# Refining a nanobody against a Streptomyces winged helix-turn-helix regulator

A proline sits in a loop of this target, a winged helix-turn-helix transcriptional regulator from an unclassified Streptomyces, and the starting nanobody gathers aromatic side chains around it. The rest of the site mixes hydrophobic and charged residues across strands, loops and helices. Every structure and outcome here is computed, and none is measured.

Target sequence: MPEEVEEARRQMCRVLTTISGRWKMEILRLLNERTHRFGEFRHEIPQVTQHMLTKQLRELESDGLMDRTVYAEVSPRVESTLTDKARSP

Starting nanobody: QVQLQESGGGLVQPGGSLRLSCAASGSDSPVLGAGWYRQVPGKERELVATIFGDGSTKFADSARGRFTISRGNAKNTVYLQMNNLKPEDTAVYYCWSISDGQGGEPTWGQGTQVTVSS

The predicted pose of the binder on its target:
């Protein structure tokens, strides 16, 4: 039936999305240890390009799993931090 | 690749007003934050005002209540409105901006001189 086919399709999409999200999983793992700046991610994941890392960080922020915070009191900088949503079991 | 062009500085009498502008070019990436520092020769730069990506603002104590910071409708220009200027506001004013596409690194303007003198 159509509903069974649609559910199987959705399950395959979820699997493919999970596999393609390996960069996101590594970023989240690093953030679970501590707050990171962009250059620190580049150091920990040297194979990721600046464009790809930017894309992954935007998507994590859009999904509510990460915040990017601007600090300017000492010098302008951005720090990335897990959200409470990302820490919940 | 992002370049910042400052304008609006000049000589003004105490109690006067100036509006500084900081125009960004070379990128369409969202601005995560922007703001202004000032520097008196021989002293360290002092934070003046910050506008964040969500539109919220923060000011140094010396500027609170007299200065406002805003973005233009196209969001590629940041303004600092300075009212009730005092001689101690005399400095070179530098804008800065952090865009999404620059990896969290700030870009700085060249500075614009503001002189408040009778």
């Amino acid at each position: 039936m159509p509903e069974e086919v649609e559910e199987a399709r959705r399950q395959m999409c979820r699997v493919l999305t999970t596999i393609s999200g390996r960069w996101k999983m590594e970023i989240l793992r690093l953030l679970n240890e501590r707050t990171h700046r962009f250059g620190e991610f580049r150091h920990e994941i040297p194979q990721v390009t600046q464009h790809m890392l930017t894309k992954q960080l935007r998507e994590l922020e859009s999904d509510g799993l990460m915040d990017r915070t601007v600090y300017a009191e000492v010098s302008p900088r951005v720090e990335s931090t897990l959200t409470d949503k990302a820490r919940s079991p | 690749q992002v370049q910042l062009q400052e304008s609006g500085g000049g000589l003004v009498q105490p109690g006067g007003s100036l509006r500084l502008s900081c125009a960004a070019s070379g990128s369409d990436s969202p601005v995560l934050g922007a703001g202004w520092y000032r520097q008196v020769p021989g002293k360290e730069r002092e934070l003046v005002a910050t506008i964040f990506g969500d539109g919220s603002t923060k000011f140094a104590d010396s500027a609170r209540g007299r200065f406002t910071i805003s973005r233009g409708n196209a969001k590629n220009t940041v303004y600092l409105q300075m009212n009730n200027l005092k001689p101690e506001d005399t400095a070179v004013y530098y804008c800065w901006s952090i865009s999404d596409g620059q990896g969290g690194e700030p870009t700085w303007g060249q500075g614009t001189q503001v002189t408040v003198s009778s």

Numbering runs sequentially along each chain. The binder's Y37, W96, I98, P106 and W108 surround that proline, target P76. Binder K58 forms a salt bridge with target E73, while binder D100 pairs with target R58 and R68.

All substitutions are in the binder. Each variant is built from and compared with the reference, the best design so far, which is initially the starting nanobody.

## G33→L + D100→G

With G33→L in CDR1 and D100→G in CDR3, predicted binding is weaker. G33 only grazes target V70, whereas D100 rests against target T54 and pairs with R58 and R68. The variant cannot be placed reliably. Losing the aspartate's charge is a plausible cause, but the leucine could also contribute.

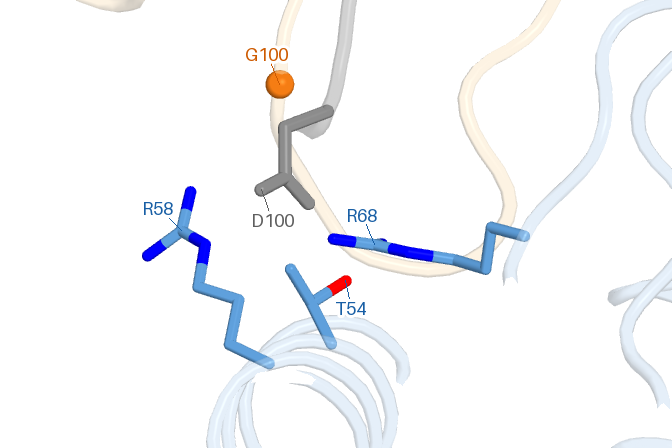
D100→G laid onto the reference pose, with the old side chain gray, the new orange, and target T54, R58 and R68 blue. These views use one predicted model apiece and draw its polar contacts as dashes; the text follows the consensus of the predictions, so the two can differ.

## P30→I

The modelled interface improves with P30→I in CDR1. Proline hardly reaches target R58, while isoleucine packs against it. Arginine has a hydrocarbon stem beneath its charged tip, which may suit a nonpolar neighbor. This variant becomes the reference.

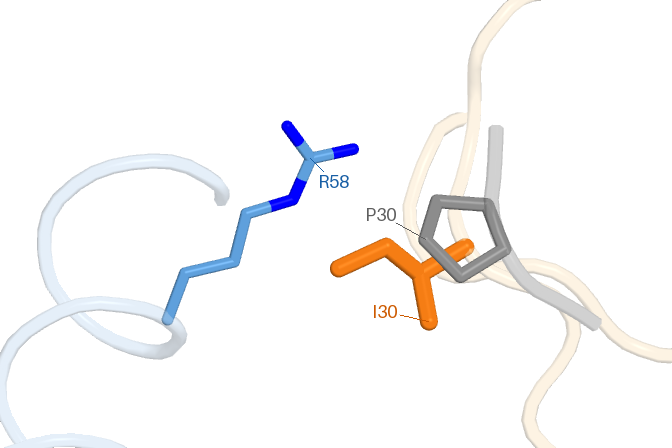
P30→I beside target R58.

## G103→Y

G103→Y in CDR3 is computed to be unfavorable. The glycine lightly brushes target F38 and Q50, and no dependable pose emerges with tyrosine. The ring may be too bulky, or the loop may need glycine's flexibility.

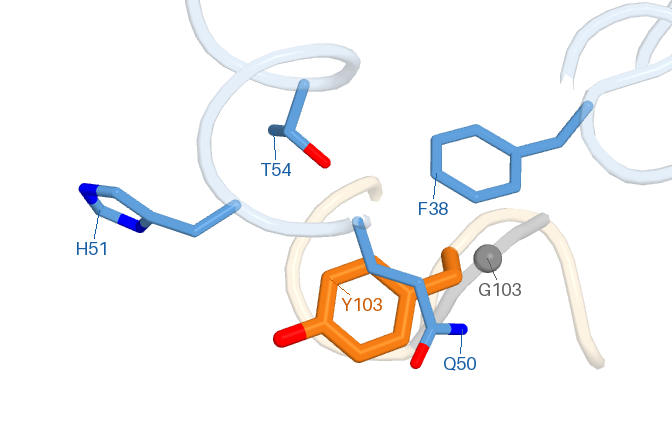
G103→Y with target F38, Q50, H51 and T54.

## K58→R

K58→R in CDR2 leaves predicted binding about the same. Both side chains form a salt bridge with target E73, so either positive group seems to serve. The reference keeps lysine.

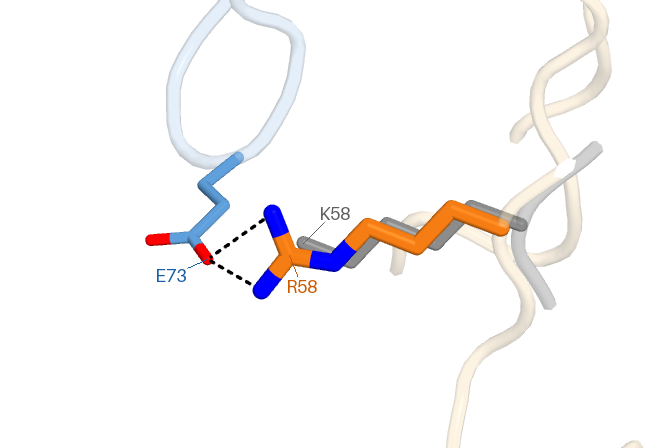
K58→R beside target E73.

## G104→P

The G104→P variant is a poorer predicted binder. This CDR3 glycine lies at the edge of target F38 and V78, and the proline version has no trustworthy placement. Proline restricts the backbone, perhaps to a shape that fits poorly here.

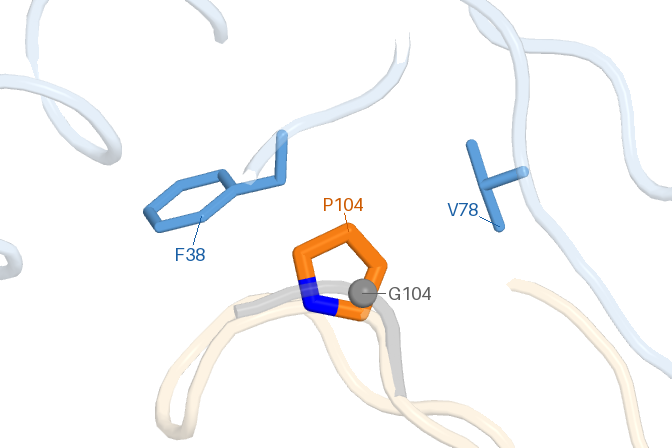
G104→P near target F38 and V78.

## K58→R + S99→D

The modelled interface deteriorates with K58→R + S99→D. In the reference, K58 pairs with target E73 and CDR3's S99 has no lasting target contact; the variant's pose is uncertain. Since K58→R alone is neutral, suspicion falls on the aspartate, though the contacts do not explain why.

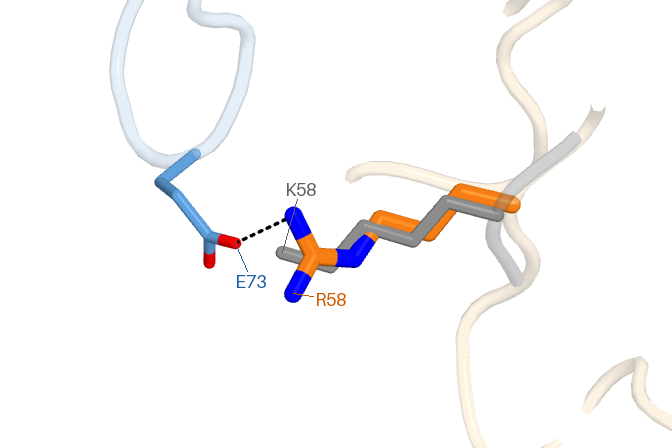
K58→R with target E73.

## I98→T + G101→P

Predicted binding is much weaker with I98→T + G101→P in CDR3. I98 lies against target P76, R77 and V78, and the G101 backbone hydrogen-bonds to target Q50. The variant yields no convincing pose. Threonine offers less hydrophobic surface and proline stiffens the loop, so either could be responsible.

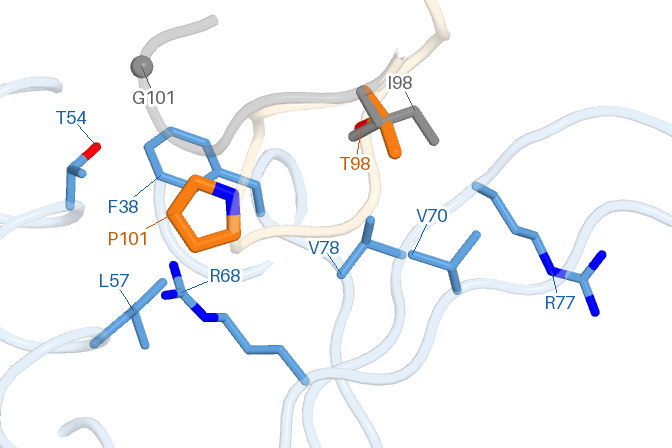
I98→T + G101→P laid onto the reference pose, among target residues including T54, R77 and V78.

## G33→E + D100→S

G33→E + D100→S is computed to be strongly unfavorable. Glutamate puts a charge where glycine skims hydrophobic target V70, and serine cannot reproduce D100's salt bridges to target R58 and R68. Both are plausible costs, but without a reliable pose neither can be seen directly.

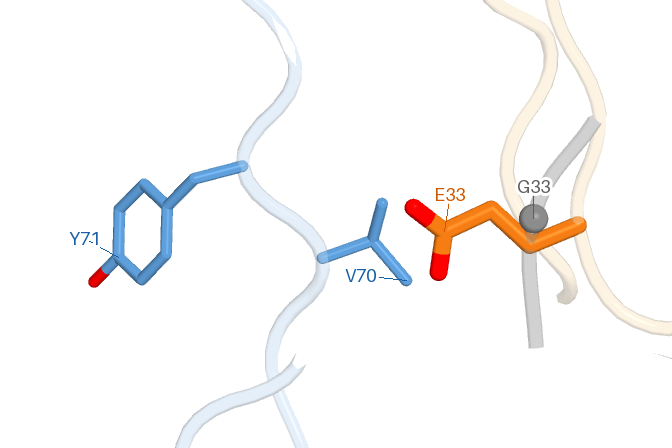
G33→E overlaid on the reference pose near target V70 and Y71.

## L32→I + G104→R

Combining L32→I with G104→R gives a far poorer predicted binder. CDR1's L32 sits against target R68 and V78, with G104 close to target F38 and V78. The new arrangement is unresolved. Isoleucine branches nearer the backbone and may fit less well, while the added arginine may repel target R68.

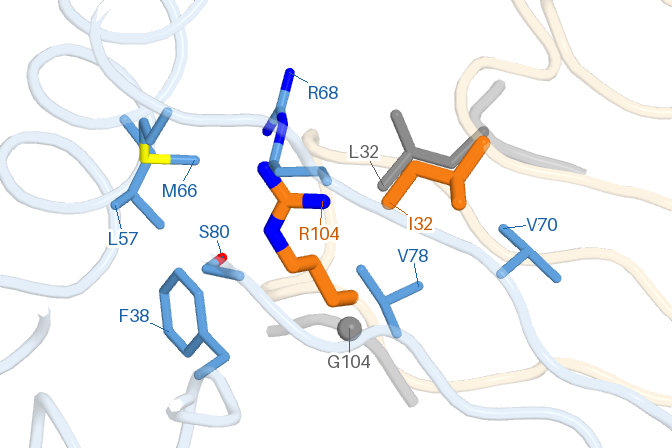
L32→I + G104→R laid onto the reference pose, with target residues including F38, R68 and V78.

## P106→M

With P106→M in CDR3, the modelled interface deteriorates sharply. The binder's proline nestles against target P76, and the methionine variant cannot be positioned with confidence. A long side chain may not fit this crowded spot.

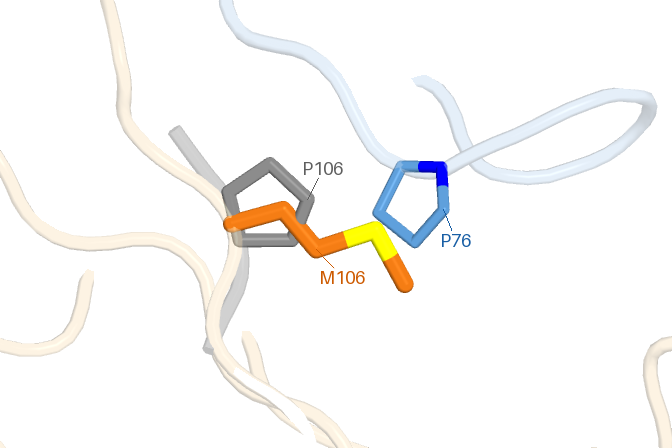
P106→M overlaid on the reference pose beside target P76.

## D100→S

D100→S alone makes predicted binding much weaker. In the reference, D100 makes a backbone hydrogen bond with target T54, packs against T54 and R68, and forms salt bridges with R58 and R68. Serine gives no settled pose. This isolates the aspartate's importance, most likely as a negative charge facing the arginines.

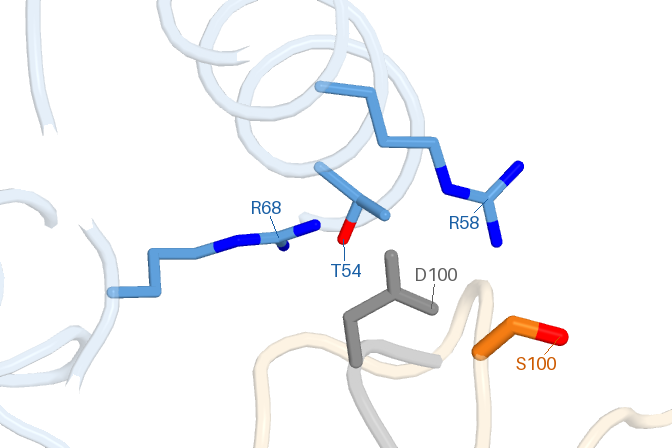
D100→S laid onto the reference pose with target T54, R58 and R68.

## G101→R

G101→R produces a poorer predicted binder. Glycine hydrogen-bonds to target Q50 through its backbone, while the arginine variant's placement is unclear. A large side chain may disturb the loop next to binder D100.

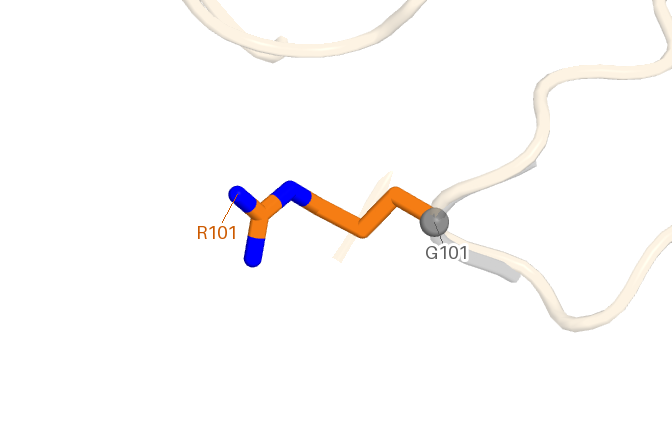
G101→R, with no target residue close enough to be drawn.

## G104→E + P106→S

The modelled interface improves greatly with G104→E + P106→S. Where glycine scarcely meets target F38 and V78, glutamate packs against both and adds a salt bridge to target R68. Its nonpolar stem and acidic tip appear well matched to this mixed patch.

S106 keeps proline's contact with target P76, while binder G101 loses its hydrogen bond to target Q50. The contacts point to glutamate, but this pair alone cannot assign credit. Both substitutions enter the reference.

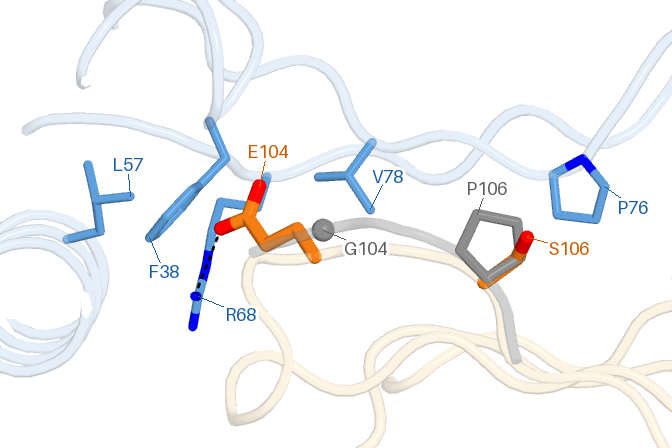
G104→E + P106→S with target F38, L57, R68, P76 and V78.

## K58→R + Q102→S

K58→R + Q102→S is computed to be unfavorable. The salt bridge to target E73 persists, and CDR3 position 102 only grazes target Q50 before and after. Target R58 even gains a backbone hydrogen bond with binder D28 and packing from binder D100. These contacts do not account for the decline.

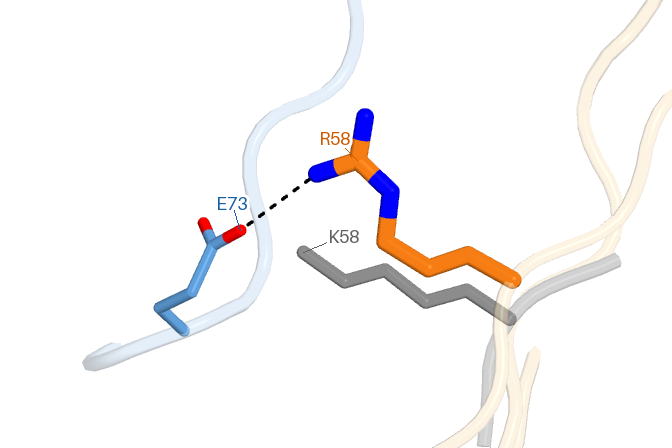
K58→R next to target E73.

## S29→G

Predicted binding is stronger with S29→G in CDR1. Both residues make only glancing contact with target R58, so the contacts offer no explanation. Glycine might let the loop settle more comfortably. The substitution is carried forward.

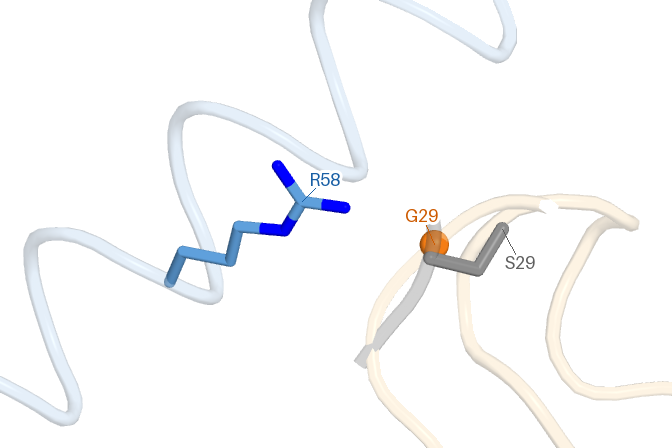
S29→G near target R58.

## S106→P

Restoring proline with S106→P leaves the modelled interface essentially unchanged. Either compact residue sits against target P76. This suggests that G104→E drives the large gain from the earlier pair. Serine stays in the reference.

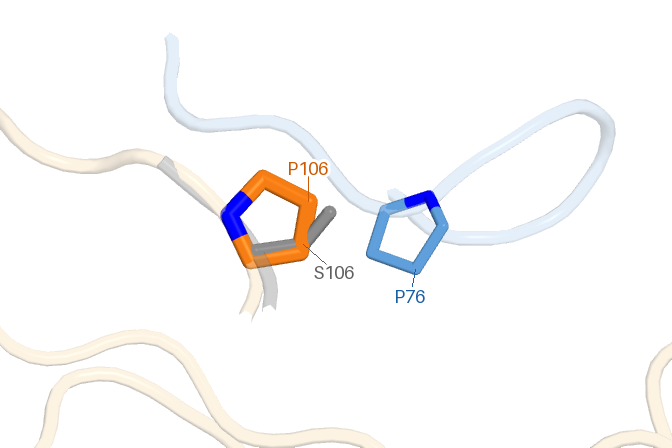
S106→P beside target P76.

## G101→L

The G101→L variant is a far poorer predicted binder. Glycine now hardly meets target Q50, whereas leucine restores the backbone hydrogen bond and leans on target T54. The added contacts do not explain the result. Since the variants with proline or arginine here also fare worse, the loop may depend on glycine's small size or backbone freedom.

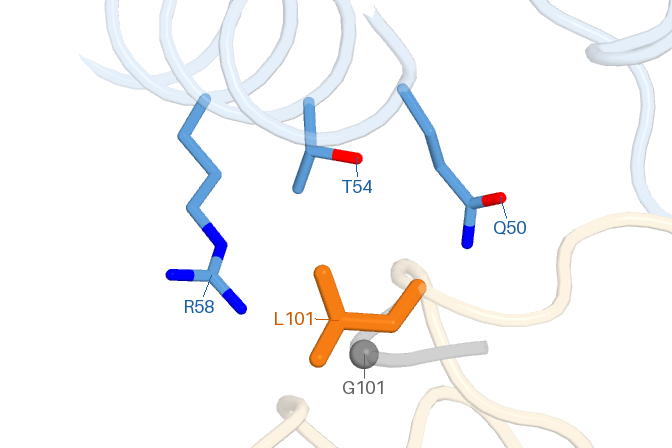
G101→L with target Q50, T54 and R58.

## K58→R + S106→P

Predicted binding holds roughly steady with K58→R + S106→P. Position 106 stays against target P76, but the binder's new arginine has no persistent target contact. Losing the salt bridge to target E73 at little cost suggests that it contributes only modestly. The reference is unchanged.

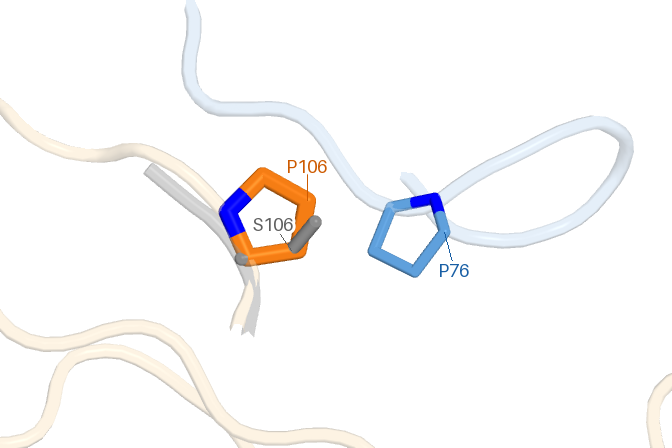
S106→P with target P76.

## The resulting design

The best design overall carries S29→G + P30→I + G104→E + P106→S. It is a far better predicted binder than the starting nanobody, and its interface is modelled with moderate confidence.

Final sequence: QVQLQESGGGLVQPGGSLRLSCAASGSDGIVLGAGWYRQVPGKERELVATIFGDGSTKFADSARGRFTISRGNAKNTVYLQMNNLKPEDTAVYYCWSISDGQGEESTWGQGTQVTVSS

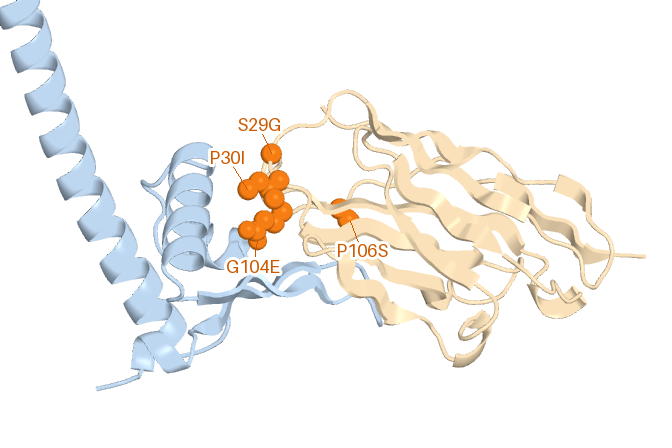
The whole final complex, with the target pale blue, the binder pale orange, and side chains that differ from the start as orange spheres.

## What this target wants from a binder

The predictions favor acidic CDR3 side chains facing the target's arginines. Binder D100 pairs with target R58 and R68, while binder E104 pairs with R68 and covers target F38 and V78. In CDR1, they favor hydrophobic I30 against target R58, with a flexible glycine at binder position 29.

Aromatic and aliphatic side chains supply most of the remaining modelled interface. Binder Y37, W96, I98 and W108 enclose target P76, and binder L32, L47 and F52 meet target V78, A72 and V70, respectively. None is varied alone, so their importance is inferred mainly from contacts.

Binder position 58 accepts lysine or arginine, and position 106 accepts compact serine or proline. The predictions argue against methionine at 106, removing the charge at 100, proline at 104, and bulky replacements for the glycines at 101 and 103.